# A nanobody against the strand edge and helix of ribosomal protein uS10

The surface this nanobody covered on eukaryotic small ribosomal subunit protein uS10 consisted of an exposed β-strand, a neighbouring helix and the loop joining them. All structures and changes in binding described here were computed, and none was checked by experiment.

Target sequence: MDAKDGKEELQSAQVHRIRITLTSKNVRSLEKVCADLIKGAKDKNLPVKGPVRMPTKVLSLTTRKTPCGEGSKTWDRYRLRLHKRLIDLQSPAETVKQITSISIEPEVEVEVTVAK

Starting nanobody: QVQLQESGGGLVQAGGSLRLSCAASGRISGIYTAGWYRQAPGKEREFVATIDLFGITNYADSVKGRFTISRDNAKNTVYLQMNSLKPEDTAVYYCAAFIETDDDDPDIERILRLYWGQGTQVTVSS

Computed backbone of the complex, before any changes:
Amino acid sequence: MDAKDGKEELQSAQVHRIRITLTSKNVRSLEKVCADLIKGAKDKNLPVKGPVRMPTKVLSLTTRKTPCGEGSKTWDRYRLRLHKRLIDLQSPAETVKQITSISIEPEVEVEVTVAK
Amino acid sequence: QVQLQESGGGLVQAGGSLRLSCAASGRISGIYTAGWYRQAPGKEREFVATIDLFGITNYADSVKGRFTISRDNAKNTVYLQMNSLKPEDTAVYYCAAFIETDDDDPDIERILRLYWGQGTQVTVSS
Repeated sequence: MDAKDGKEELQSAQVHRIRITLTSKNVRSLEKVCADLIKGAKDKNLPVKGPVRMPTKVLSLTTRKTPCGEGSKTWDRYRLRLHKRLIDLQSPAETVKQITSISIEPEVEVEVTVAK
Repeated sequence: QVQLQESGGGLVQAGGSLRLSCAASGRISGIYTAGWYRQAPGKEREFVATIDLFGITNYADSVKGRFTISRDNAKNTVYLQMNSLKPEDTAVYYCAAFIETDDDDPDIERILRLYWGQGTQVTVSS
């Protein structure tokens, strides 16, 4: 009997839920970074979901243009749209080091959260 | 709180050299990909150089051969050695890096964010 044949143990790497949150006013740059991240995950055969579009935040800023001696008041209004995407994947925590090799794009904020 | 602080900027004559430093401070566990970007007046911020966790570098064509990016992981610092400076290199130089921080939340193992420094002025006079 093969009772001494080593029990093959399942080599289960500790897999983490990883969420990548991307925020930008520039949709083109945001989509580029998202595509690069998803390509990287697929190249490593990692389960990936997304990108999920989150509601666009619109920020408004109203400011005085200049002091005016005429009594007329002039206001400038600026609208900024902040686009947000989520990418979820499952991978060993070590893989996060490789994922952060993505291109850094101006105007794109990136946060990577690794859950236990 | 994590901060990136650039230093080493200043005024230099054309043909001169400067070395920029970008030091990360705060509760950090490590620096991943880092880089330098610059913005001249009236222009958009442009890529200068990056260095990843493994030491692999990339440079903009306009600075290849003149600029060298490096890192010192023990000091949590990224450097940009700028040689043969030209008036066209005049800009505010910004450091950027992916930084891992410790977190007390027992449901979170690791969190990384992209940080930007406040910039350092480099002026190259003819």

The binder's CDR3 loop paired backbone to backbone with target residues V110 to K116. CDR1 and CDR2 met the helix at target K97 and T100, while framework residues covered target I104 and P106 in the loop. Both chains are numbered sequentially, without an antibody scheme, and residues belong to the binder unless marked as the target's. Each trial modified the running best, initially the starting nanobody.

## CDR3 along the strand and loop

Trial 1 substituted R to Y at position 110, and predicted binding improved over the start. Both residues lay against target V114 and hydrogen-bonded to its backbone, so the contacts did not explain the gain. The aromatic ring may have suited that nonpolar neighbour. Y110 was carried forward.

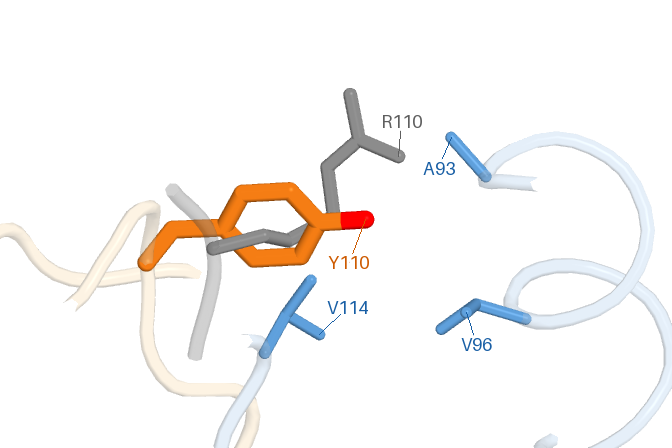
R to Y at position 110, with the old side chain gray, the new one orange, and target A93, V96 and V114 blue. Each close-up shows one of several predicted models, with close polar atoms joined by dashes; the text goes by what most predictions agree on, which may be fewer bonds.

In trial 2, F to K at position 98 with I to N at position 111 yielded a binder predicted to grip far less firmly than the running best. F98 had contacted target T100, I104 and V110, and I111 had rested on target E111. The variant could not be placed reliably. Burying lysine's charge was a plausible cost, though neither substitution was tested alone.

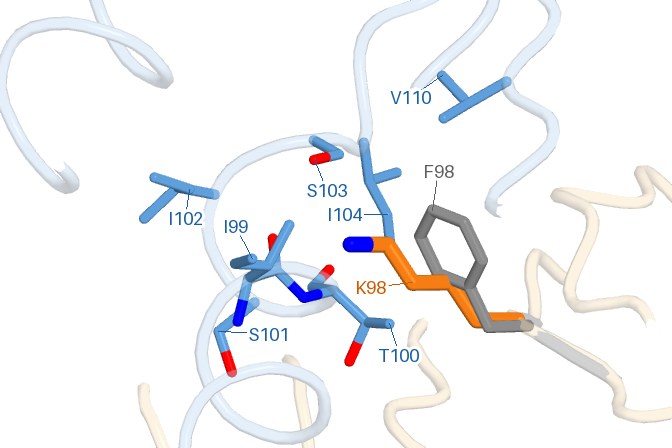
F to K at position 98, overlaid on the earlier pose, near target T100, I104 and V110.

Trial 3 combined F to N at position 54, R to Y at position 113 and L to G at position 114, and modelled association was strongly disfavored. Previously, F54 had touched target K97, R113 had formed a salt bridge with target E111, and L114 had covered target I104 and V110. No dependable structure emerged, but tyrosine lacks the charge for that bridge, and glycine probably left a hydrophobic gap.

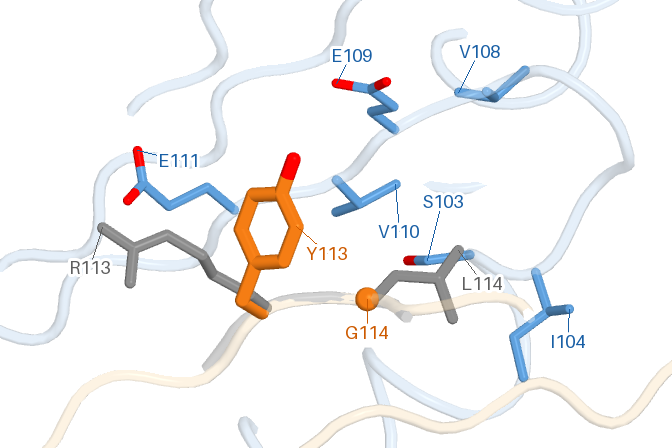
L to G at position 114 and R to Y at position 113, overlaid on the earlier pose, near target I104, V110 and E111.

Against the running best, trial 4's I to Q at position 108 ranked far lower for predicted binding. I108 had leaned on target T113, and the variant's placement was uncertain. This lone substitution suggested that nonpolar contact mattered here, even against threonine, which offers a methyl group as well as a hydroxyl.

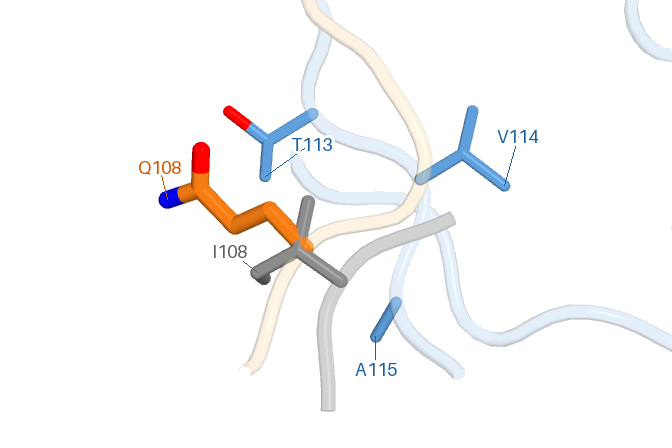
I to Q at position 108, beside target T113, V114 and A115.

With F to E at position 98 and L to R at position 114 in trial 5, much predicted affinity was lost. Both original side chains had met target I104 and V110. Charges probably suited that greasy patch poorly, although there was no trustworthy pose to inspect. The trial 1 design remained the running best.

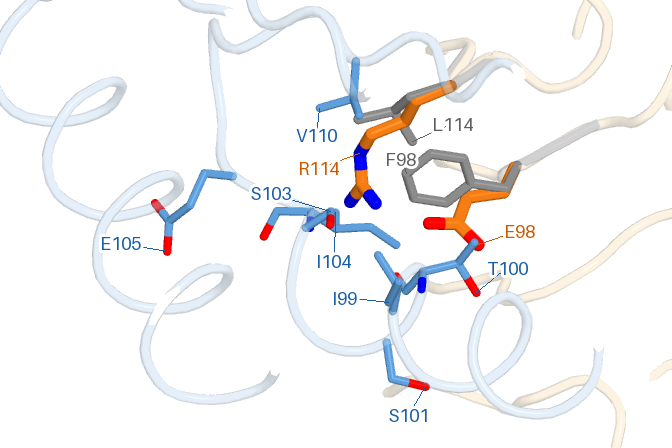
F to E at position 98 and L to R at position 114, overlaid on the earlier pose, around target I104 and V110.

## CDR2 at the helix

Trial 6 paired L to F at position 53 with F to G at position 54, and computed binding improved. F53 kept the contact with target K97, whereas G54 made no lasting contact, and L112 lost its packing against target V112. The ring may have fitted lysine's hydrocarbon stem better from position 53, but the two effects were not separated. Both substitutions were kept.

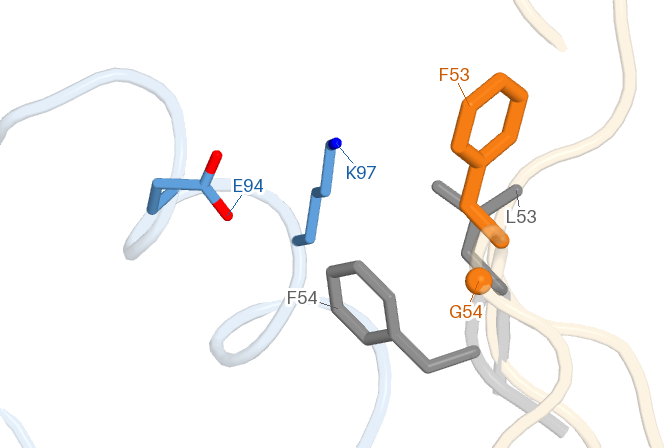
L to F at position 53 and F to G at position 54, near target E94 and K97.

## CDR3 side chains and neighbouring CDR1

In trial 7, Y to R at position 110 and L to I at position 114 gave a binder expected to hold the target more firmly. Both positions kept their partners, while Y32 gained contact with target V96 and T100, and T33 gained a hydrogen bond to the target T100 backbone. The binder may have settled better against the helix. This pair was carried forward, undoing the first trial's substitution.

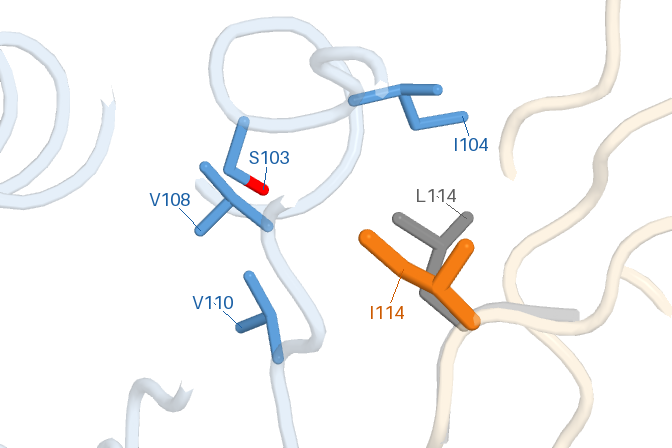
L to I at position 114, among target I104, V108 and V110.

For trial 8's binder, carrying I to F at position 114, predicted association was heavily disfavored. F114 retained the backbone bond to target V110 but packed only against target I104, with which framework Y37 and W116 lost contact. The larger ring apparently crowded its neighbours off the loop, suggesting a size limit.

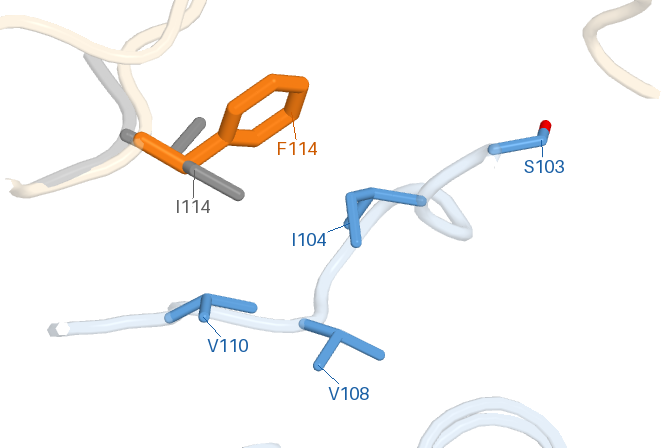
I to F at position 114, beside target I104 and V110.

Trial 9's variant, R to M at position 110, ranked about level with the running best for computed binding and was not kept. Methionine preserved the packing and backbone bond with target V114, while a few contacts shifted elsewhere. Arginine's charge therefore seemed dispensable here.

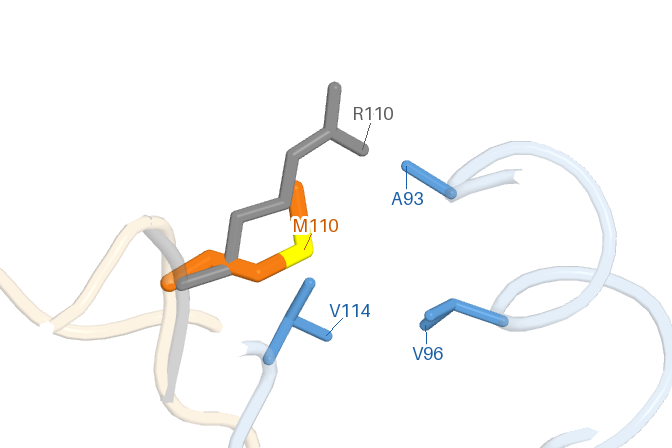
R to M at position 110, near target A93, V96 and V114.

Following T to G at position 33 and I to L at position 114 in trial 10, predicted affinity fell. T33 had hydrogen-bonded to target T100 and nestled against target S101, but glycine only grazed the former. L114 kept isoleucine's contacts, although Y37 left target I104 and Y32 left target K97. Losing threonine's side chain was a plausible cause, but was not isolated.

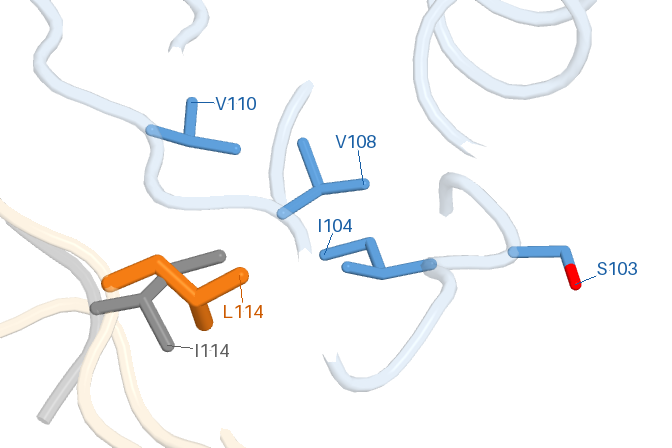
I to L at position 114, with target I104, V108 and V110.

Trial 11 introduced L to D at position 112, and modelled binding weakened sharply. The backbone bond to target V112 survived, but contact with target V96 disappeared, and Y32 lost target V96 and T100. A carboxylate between strand and helix probably shed water without finding a compensating charge.

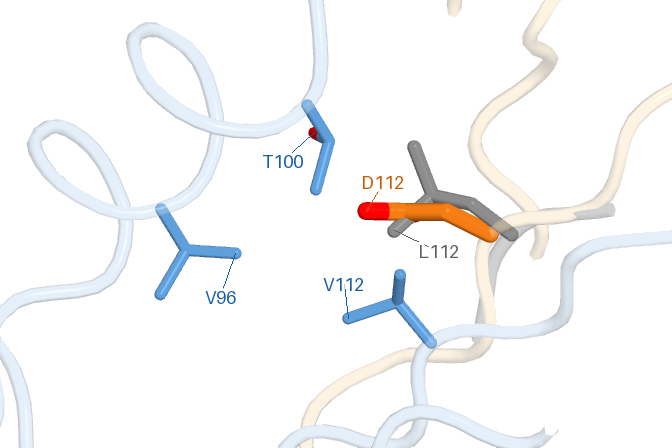
L to D at position 112, among target V96, T100 and V112.

## The helix face and adjoining strand

In trial 12, I to V at position 28 and Y to N at position 32 produced a binder predicted to grip about as firmly as the running best. Position 28 had no persistent target contact either way. N32 replaced aromatic packing with hydrogen bonds to target T100 and the target K97 backbone, while T33 lost its hold on target T100. Gains and losses may have cancelled, and neither substitution was kept.

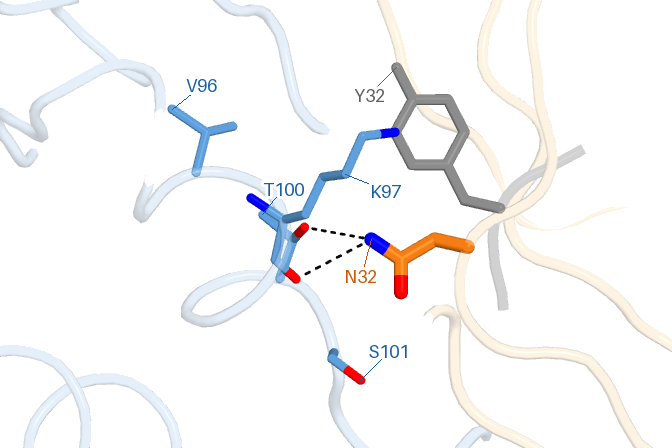
Y to N at position 32, facing target V96, K97, T100 and S101.

With T to L at position 33 in trial 13, computed association was strongly disfavored. Leucine touched target T100, S101 and I104, but threonine's hydrogen bonds were gone. Extra nonpolar bulk seemed a poor exchange for a compact polar fit.

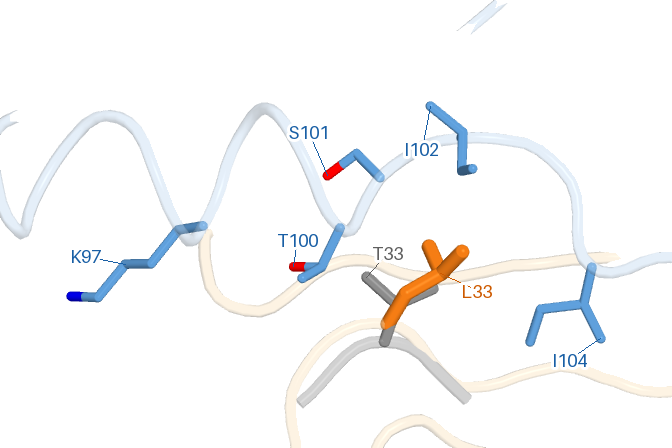
T to L at position 33, near target T100, S101 and I104.

Trial 14 combined G to D at position 54, L to V at position 112 and I to L at position 114, and ranked above the running best for predicted binding. D54 formed a salt bridge with target K97 where glycine had offered nothing steady. Binder V112 still reached target V96, L114 kept its partners, and T33 gained a bond to the target S101 backbone. The charge pair was an attractive explanation, though untested alone. All three substitutions were carried forward.

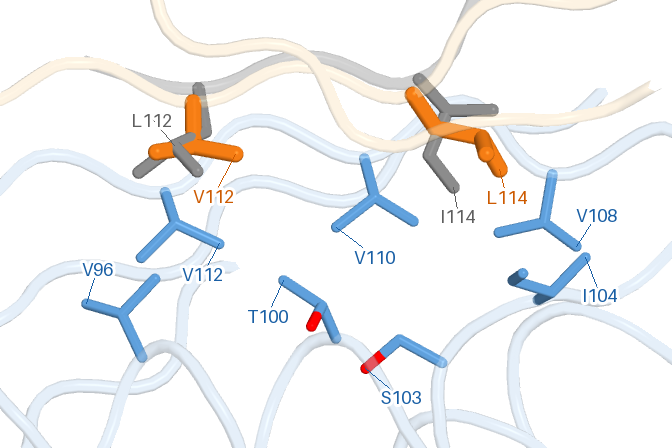
L to V at position 112 and I to L at position 114, with target V96, I104, V110 and V112.

Trial 15 made Y to H at position 32, I to V at position 108 and V to S at position 112, at a large cost in predicted affinity. V108 still touched target T113, but H32 lost target V96 and T100, and S112 kept only its backbone bond. T33 also lost helix contacts. Uncovering hydrophobic target V96 may have contributed.

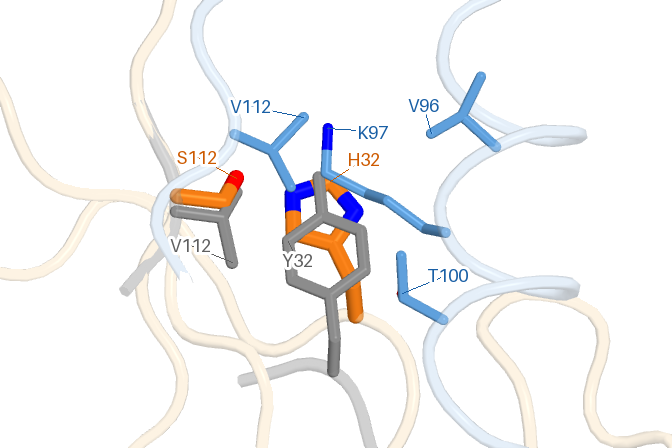
V to S at position 112 and Y to H at position 32, around target V96, K97 and T100.

Trial 16 brought D to T at position 52 and E to P at position 109, and predicted binding weakened greatly. Position 52 only brushed target S101 in either form. E109 had bonded backbone to backbone with target V114, whereas P109 merely touched target T113. Proline lacks an amide hydrogen and restricts the backbone, so it probably disturbed the strand pairing.

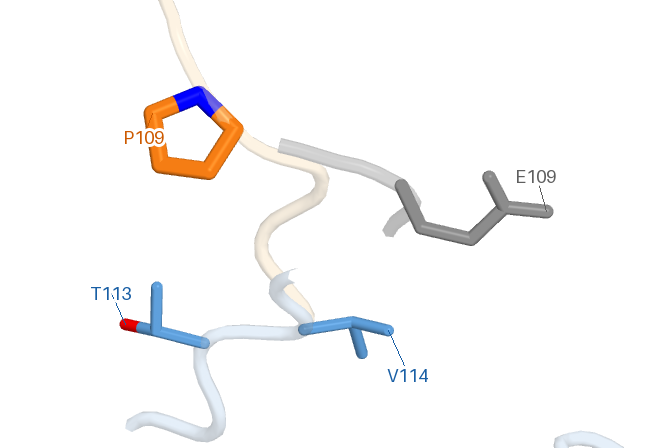
E to P at position 109, with the old binder overlaid on the new pose, beside target T113 and V114.

In trial 17, T to N at position 33 yielded a binder expected to grip less firmly. Asparagine still touched target T100 and bonded to its backbone, but lost the bond to its side chain and all contact with target S101. Polarity alone apparently could not reproduce threonine's geometry.

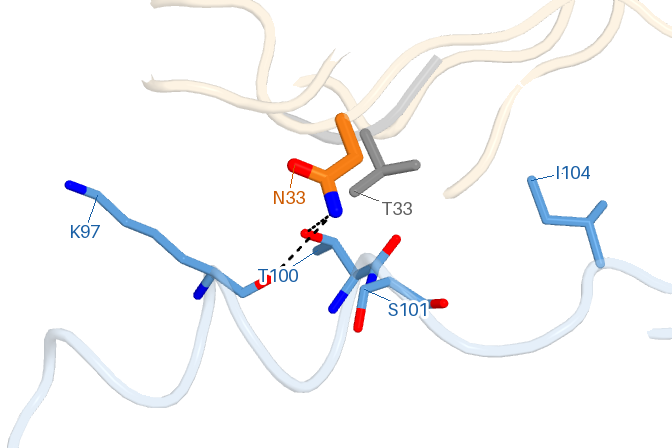
T to N at position 33, beside target T100 and S101.

For trial 18's binder, carrying F to Y at position 98 and R to S at position 110, modelled association was far less favorable. Y98 gained a hydrogen bond to the target S103 backbone but lost target T100, and T33 lost helix contacts. S110 kept its backbone bond to target V114 without packing against it. The added hydroxyl, the shortened side chain or both could have been responsible.

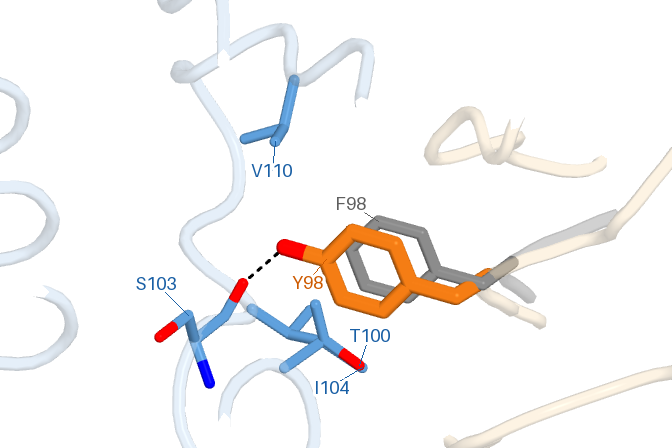
F to Y at position 98, among target T100, S103, I104 and V110.

## The whole interface

The best design overall came from trial 14 and ranked far above the start for predicted binding. Its net substitutions were L to F at position 53, F to D at position 54 and L to V at position 112.

Final nanobody: QVQLQESGGGLVQAGGSLRLSCAASGRISGIYTAGWYRQAPGKEREFVATIDFDGITNYADSVKGRFTISRDNAKNTVYLQMNSLKPEDTAVYYCAAFIETDDDDPDIERIVRLYWGQGTQVTVSS

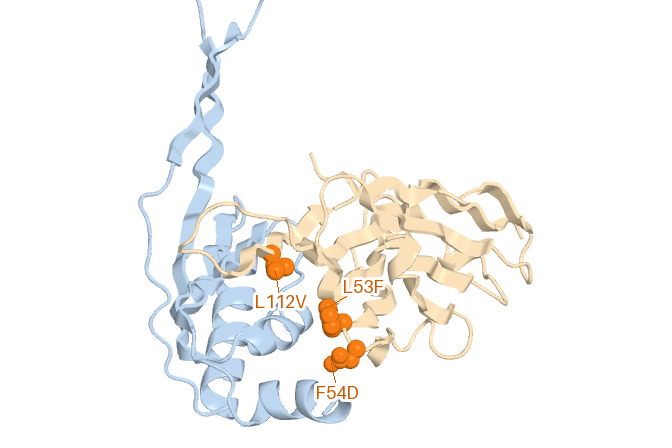
The final complex, with the target pale blue, the binder pale orange and side chains differing from the start as orange spheres.

The predictions favored a CDR3 that paired with the target strand through the backbones of positions 107, 109, 110, 112 and 114. Around that pairing, they favored hydrophobic side chains of suitable size: isoleucine at 108, valine or leucine at 112 against target V96, and phenylalanine at 98 with leucine or isoleucine at 114 over target I104 and V110, flanked by Y37 and W116. Position 110 accepted arginine, methionine or tyrosine, all long enough to reach target V114.

At the helix, the preferred design had threonine at 33 bonding to target T100 and S101, with an aromatic residue at 53 and an acid at 54 beside target K97. The predictions argued against replacing T33, putting polar or charged groups at the hydrophobic positions, placing a bulky ring at 114 or introducing proline into the paired strand, although several of these lessons rested on combined substitutions.